The surface covered by this nanobody was mostly helical: a hydrophobic patch of leucines and valine, bordered by charged side chains and flanked by loops. It belonged to YtfE, an iron-sulfur cluster repair protein of the RIC family from Nocardiopsis. Every structure and binding outcome here was computed, not measured.

The target sequence: MTGRLAGHPATPFSESEHMNDESTAPVPRGQRVEALGDQLVKVHDMLRAELASLRRDLAAGRGASGDGVPFEQQLRKKCLSFCGFLHGHHTAEDERLLPGLAESHPGLAPVLERLTREHSVISRSLDRIQELVESGDPVRVRDDVERFAAEVEAHLDYEERQIVEALNSYGPVVI

The starting nanobody: EVQLVESGGGVVQPGGSLRLSCVASRITVSNSVMAWYRQTPGNQRDWLATIFYGGPTSYADSVKGRFTVSRDNAKNTVYLQMNSLRPEDTALYYCRDVFGNYWGQGTLVTVSS

Numbering runs sequentially along each chain, with no antibody scheme. Each step made replacements in the parent, meaning the best binder so far.

The first step, N31K+S32T, changed CDR1, where Asn31 lay against the target's Ala92 and hydrogen-bonded to its Glu95, and Ser32 grazed its Arg96. Predicted binding was far weaker than the parent's. No reliable pose emerged, so it was unclear why a lysine near a glutamate, paired with a small serine change, fared so badly.

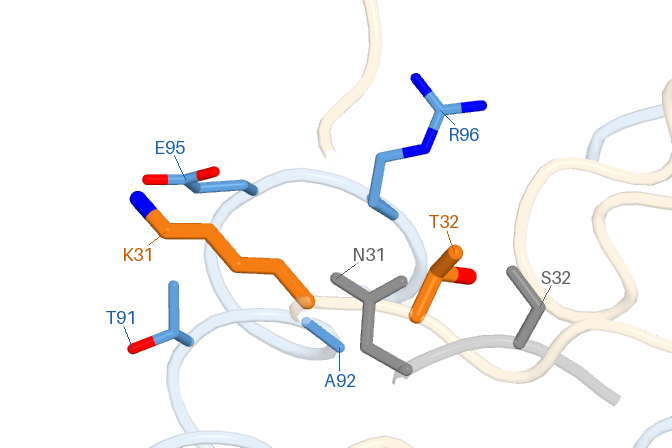
N31K+S32T beside target Ala92, Glu95 and Arg96, with old side chains gray, new ones orange and target residues blue. In every panel, a dashed line is a polar contact in that particular model; a bond that most other predictions lack is treated as absent in the text.

D97N+F99I altered CDR3. Asp97 formed a salt bridge with target Arg96, while Phe99 nestled among the target's Leu36, Leu97, Gly100, Leu167 and Tyr170. The prediction was a major setback. The binder could not be placed with confidence, plausibly because it had lost both a complementary charge and a broad aromatic ring.

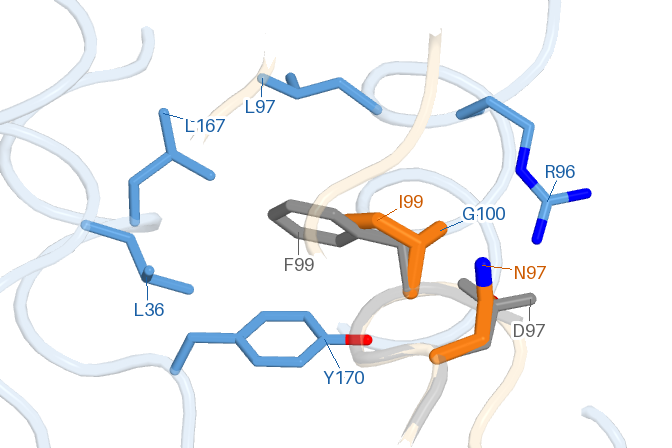
D97N+F99I with target Leu36, Arg96, Leu97, Leu167 and Tyr170.

F52Y+D97T again replaced the salt-bridging aspartate, along with CDR2's Phe52, which rested on target Leu36, Gln39, Leu40 and Val43. The modelled complex showed severely impaired binding and no dependable geometry. Burying a hydroxyl among hydrophobic residues could have been costly, as could removing the charge.

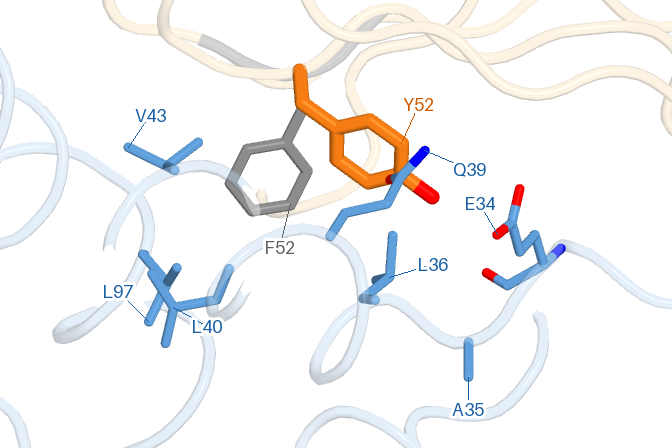
F52Y among target Leu36, Gln39, Leu40 and Val43.

S32W+T57Y enlarged two peripheral residues: Ser32, which brushed target Arg96, and CDR2's Thr57, which brushed target Gln39. Against the parent, the predicted hold was much looser. No convincing arrangement was found, and there may have been too little room for one or both rings.

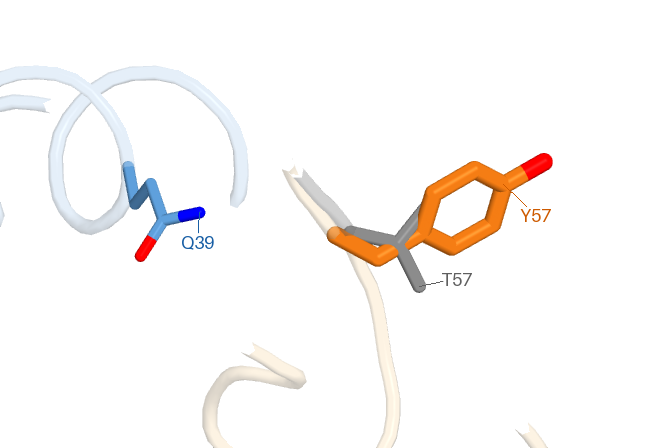
T57Y next to target Gln39.

N31H+V98L replaced Asn31, the partner of target Ala92 and Glu95, and CDR3's Val98, which leaned on target Tyr170. With these in place, computed binding fell. His31 kept both partners and the hydrogen bond, but Leu98 met target Leu36 instead of Tyr170. The binder shifted, bringing its Tyr53 against target Glu93. The new contacts apparently did not repay the rearrangement.

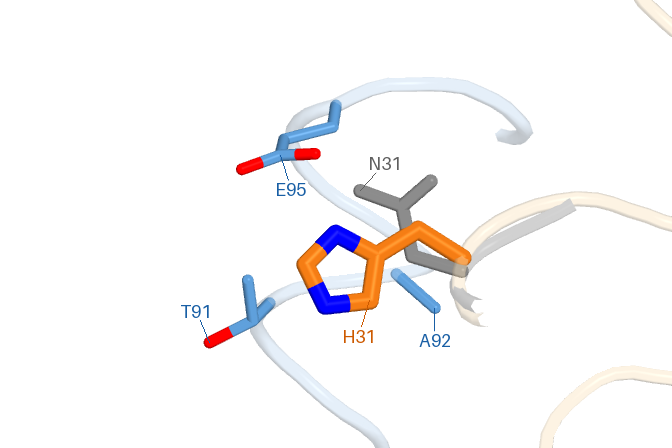
N31H with target Thr91, Ala92 and Glu95.

T50S+F99D trimmed CDR2's Thr50, in slight contact with target Val33 and Gln39, and put an acid where Phe99 met the target's leucines. This variant was expected to bind far more weakly than the parent. Its placement was uncertain, but the cost of stripping water from a carboxylate in a hydrophobic site offered a likely explanation.

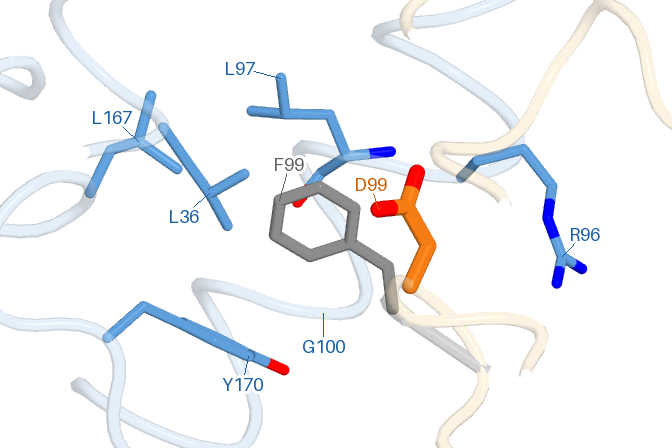
F99D among target Leu36, Leu97, Leu167 and Tyr170.

V98I+N101P changed two CDR3 residues that touched target Tyr170 and Val173, respectively. In the calculations, this was a large setback, with no trustworthy pose. Proline restricts the backbone and removes an amide hydrogen, so it may have distorted the loop.

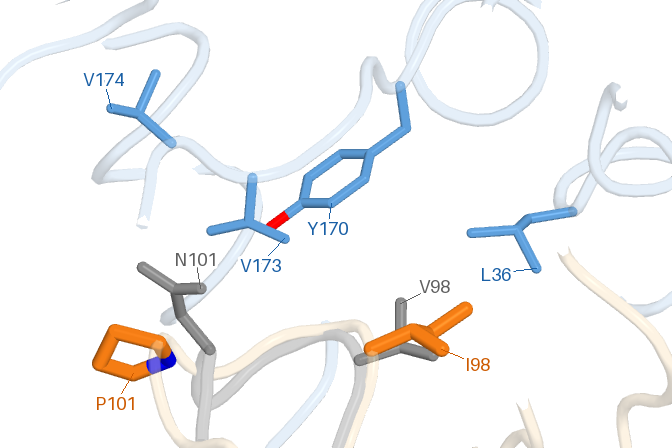
V98I+N101P near target Leu36, Tyr170, Val173 and Val174.

V98E+F99L replaced Val98, on target Tyr170, and Phe99, in the adjoining leucine-rich site. Afterwards, predicted binding was greatly impaired. The binder moved, leaving Glu98 only skimming target Val174 and Leu99 against target Arg96 and Leu97. An acid and a smaller hydrophobe seemed unable to cover the patch that the original pair had occupied.

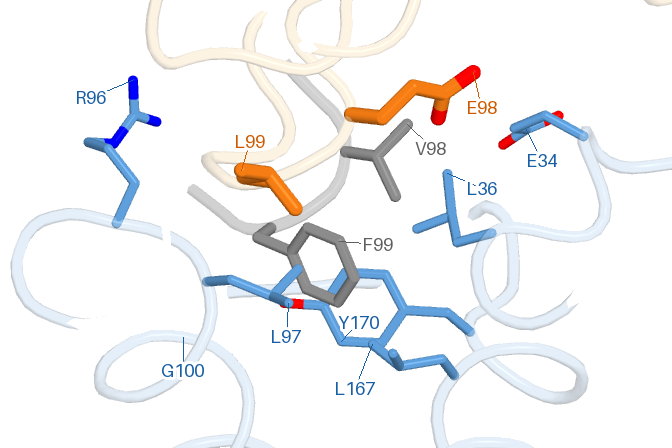
V98E+F99L with target Leu36, Arg96, Leu97 and Tyr170.

N31I+V98I put isoleucine in place of both Asn31, with its hydrogen bond to target Glu95, and Val98, beside target Tyr170. The modelled hold was firmer, and this variant became the parent. Ile31 lay against the target's Ala92, Glu95 and Arg96, while Ile98 retained target Tyr170 and added Val33. Charged residues have hydrocarbon stems, and packing along them may have compensated for the lost hydrogen bond. Neither replacement could be credited alone, though the result cast more suspicion on proline in V98I+N101P.

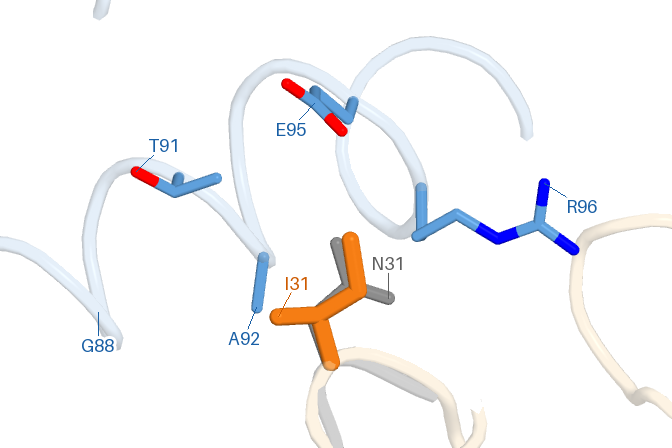
N31I beside target Ala92, Glu95 and Arg96.

I27Y+G54A came next. In this parent, CDR1's Ile27 scarcely reached target Arg96, and CDR2's Gly54 only grazed target Val43 and Met46. Predicted binding rose, and both replacements were carried forward. Tyr27 settled against target Arg96, and Ala54 against target Val43 and Phe85. Hydrogen bonds appeared from binder Ser32 to target Arg96 and from binder Tyr53 to target His89.

In exchange, the binder's Phe52 lost target Val43, its Tyr53 lost target Leu97, and its Asp97 lost the salt bridge. An aromatic ring beside arginine, a methyl in a hydrophobic gap and the new hydrogen bonds presumably outweighed those losses.

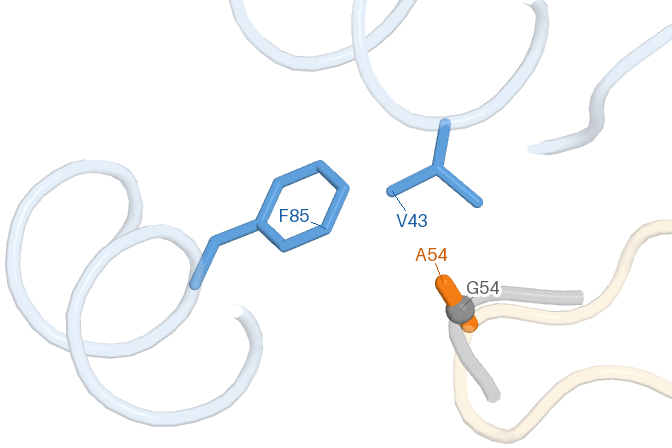
G54A with target Val43 and Phe85.

S58N+G100L replaced CDR2's Ser58, by now only lightly touching target Glu34 and Gln39, and CDR3's Gly100, which had no consistent partner. Computed binding was stronger than the parent's, so the pair was kept. Asn58 hydrogen-bonded to the backbone of target Glu34 and rested on Gln39, while Leu100 met target Arg96. The pose adjusted, separating the binder's own Arg96 from target Pro172 and its Asn101 from target Val173. The longer side chains probably bridged gaps that serine and glycine had left open.

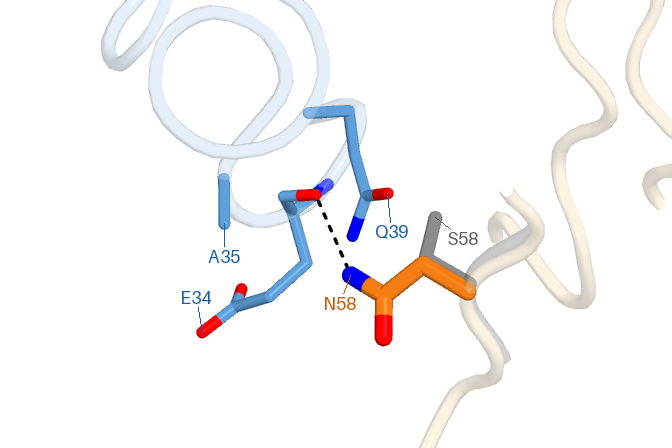
S58N near target Glu34, Ala35 and Gln39.

F52Y+L100I added a hydroxyl to Phe52, on target Leu36, Gln39 and Leu40, and moved the branch point of Leu100, on target Arg96. The predicted result was a severe setback, without a well-defined complex. Both steps containing F52Y had now gone this way, suggesting a site intolerant of the hydroxyl, although neither tested it alone.

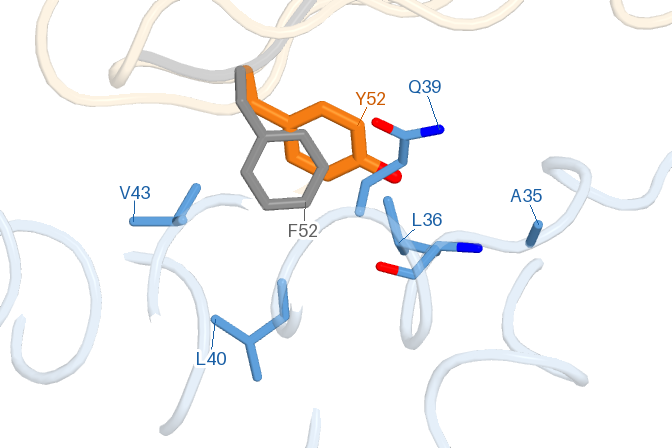
F52Y beside target Ala35, Leu36, Gln39 and Leu40.

P56L+F99E replaced CDR2's Pro56, which sat on target Lys42, Val43 and Met46, and Phe99, which now touched target Arg96 as well as its original partners. Modelled binding was badly impaired, and the pose was unresolved. Glutamate probably suited the leucine-rich site no better than aspartate had, and losing proline may also have loosened CDR2.

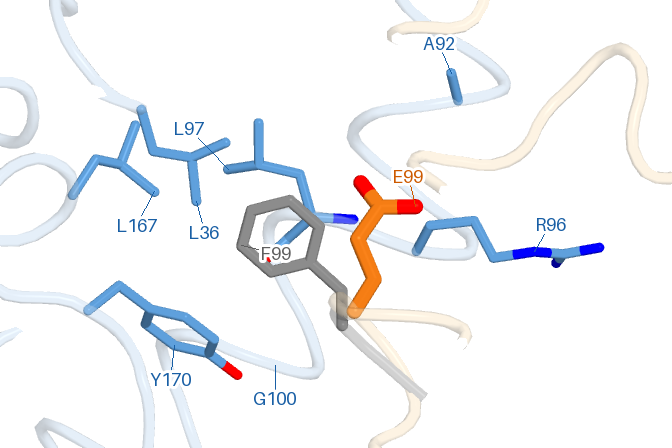
F99E among target Leu36, Arg96, Leu97, Leu167 and Tyr170.

Y27I+F52S returned Tyr27, against target Arg96, to isoleucine and removed the Phe52 ring from target Leu36, Gln39 and Leu40. The expected hold was far looser than the parent's, with no credible pose. Earlier parents had accommodated Ile27, so the likelier cause was a small polar serine leaving the hydrophobic patch uncovered.

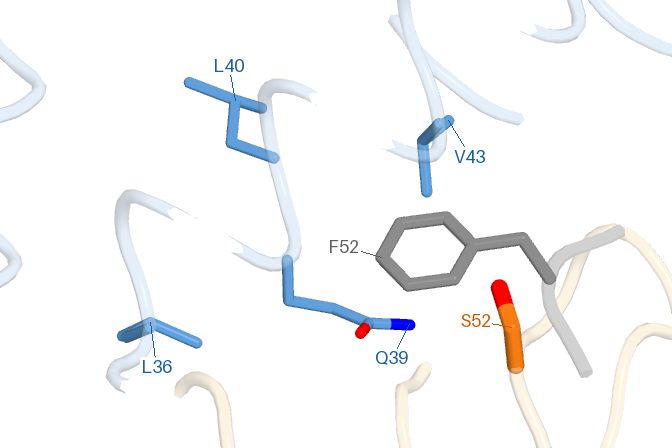
F52S with target Leu36, Gln39, Leu40 and Val43.

F52L+T57V put aliphatic side chains in place of Phe52, on that same patch, and Thr57, at the fringe of target Gln39. Predicted binding fell sharply. No reliable structure showed why, but hydrophobicity alone may not have substituted for the size and flatness of phenylalanine.

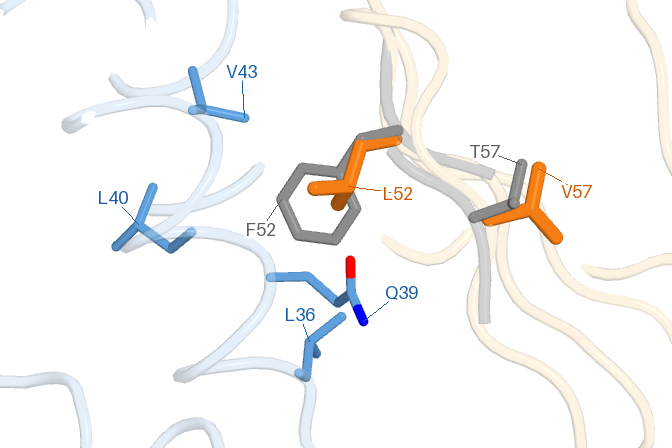
F52L+T57V near target Leu36, Gln39, Leu40 and Val43.

Y53R+L100Q replaced CDR2's Tyr53, which touched target His89 and Ala92 and hydrogen-bonded to the histidine, and Leu100, beside target Arg96. Binding was computed to be much weaker than the parent's, and the binder's position was uncertain. Flexible polar side chains may have sacrificed packing at both sites.

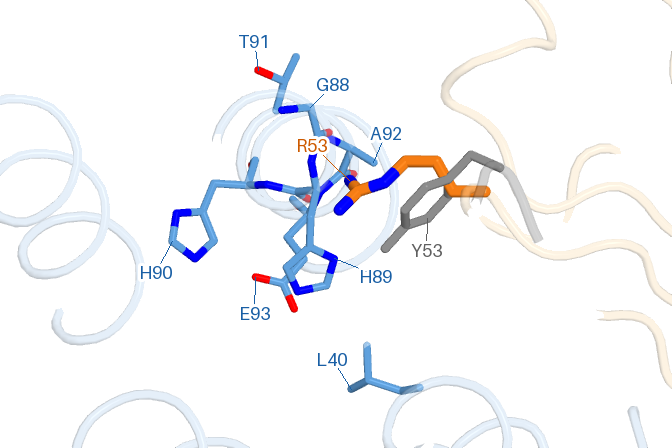
Y53R with target His89, Ala92 and Glu93.

The best design overall carried I27Y+N31I+G54A+S58N+V98I+G100L. It was predicted to bind far better than the starting nanobody, with a confidently modelled interface in which binder Asp97 again formed its salt bridge to target Arg96.

Its sequence: EVQLVESGGGVVQPGGSLRLSCVASRYTVSISVMAWYRQTPGNQRDWLATIFYAGPTNYADSVKGRFTVSRDNAKNTVYLQMNSLRPEDTALYYCRDIFLNYWGQGTLVTVSS

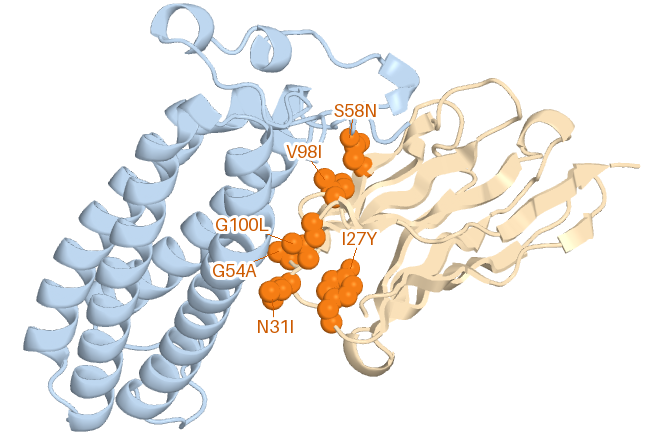
The whole final complex, with the target pale blue, the binder pale orange and side chains that differ from the start as orange spheres.

The predictions favored a binder built around two phenylalanines: Phe52 on the target's Leu36, Gln39 and Leu40, and Phe99 among its Leu36, Leu97, Leu167 and Tyr170. Every variant that replaced either fared far worse, though always with a second replacement present. Around them, the favored design had hydrophobic side chains sized to their sites: Ile31 by target Ala92 and Glu95, Ala54 on target Val43 and Phe85, Pro56 by target Met46, and Ile98 on target Val33 and Tyr170. Framework Trp47, never varied, covered the target loop from Arg32 to Glu34.

The predictions also favored surrounding target Arg96, with a negative charge from binder Asp97, hydrogen bonds from Ser32 and the Thr28 backbone, and packing from Tyr27, Ile31, Phe99 and Leu100. The binder's Tyr53 and Asn58 supplied hydrogen bonds to target His89 and the target Glu34 backbone, respectively. As far as paired replacements could show, the things to avoid in the binder were charged or smaller residues at 99, a hydroxyl or loss of the ring at 52, a neutral residue at 97, proline at 101, and bulky rings at 32 and 57 together.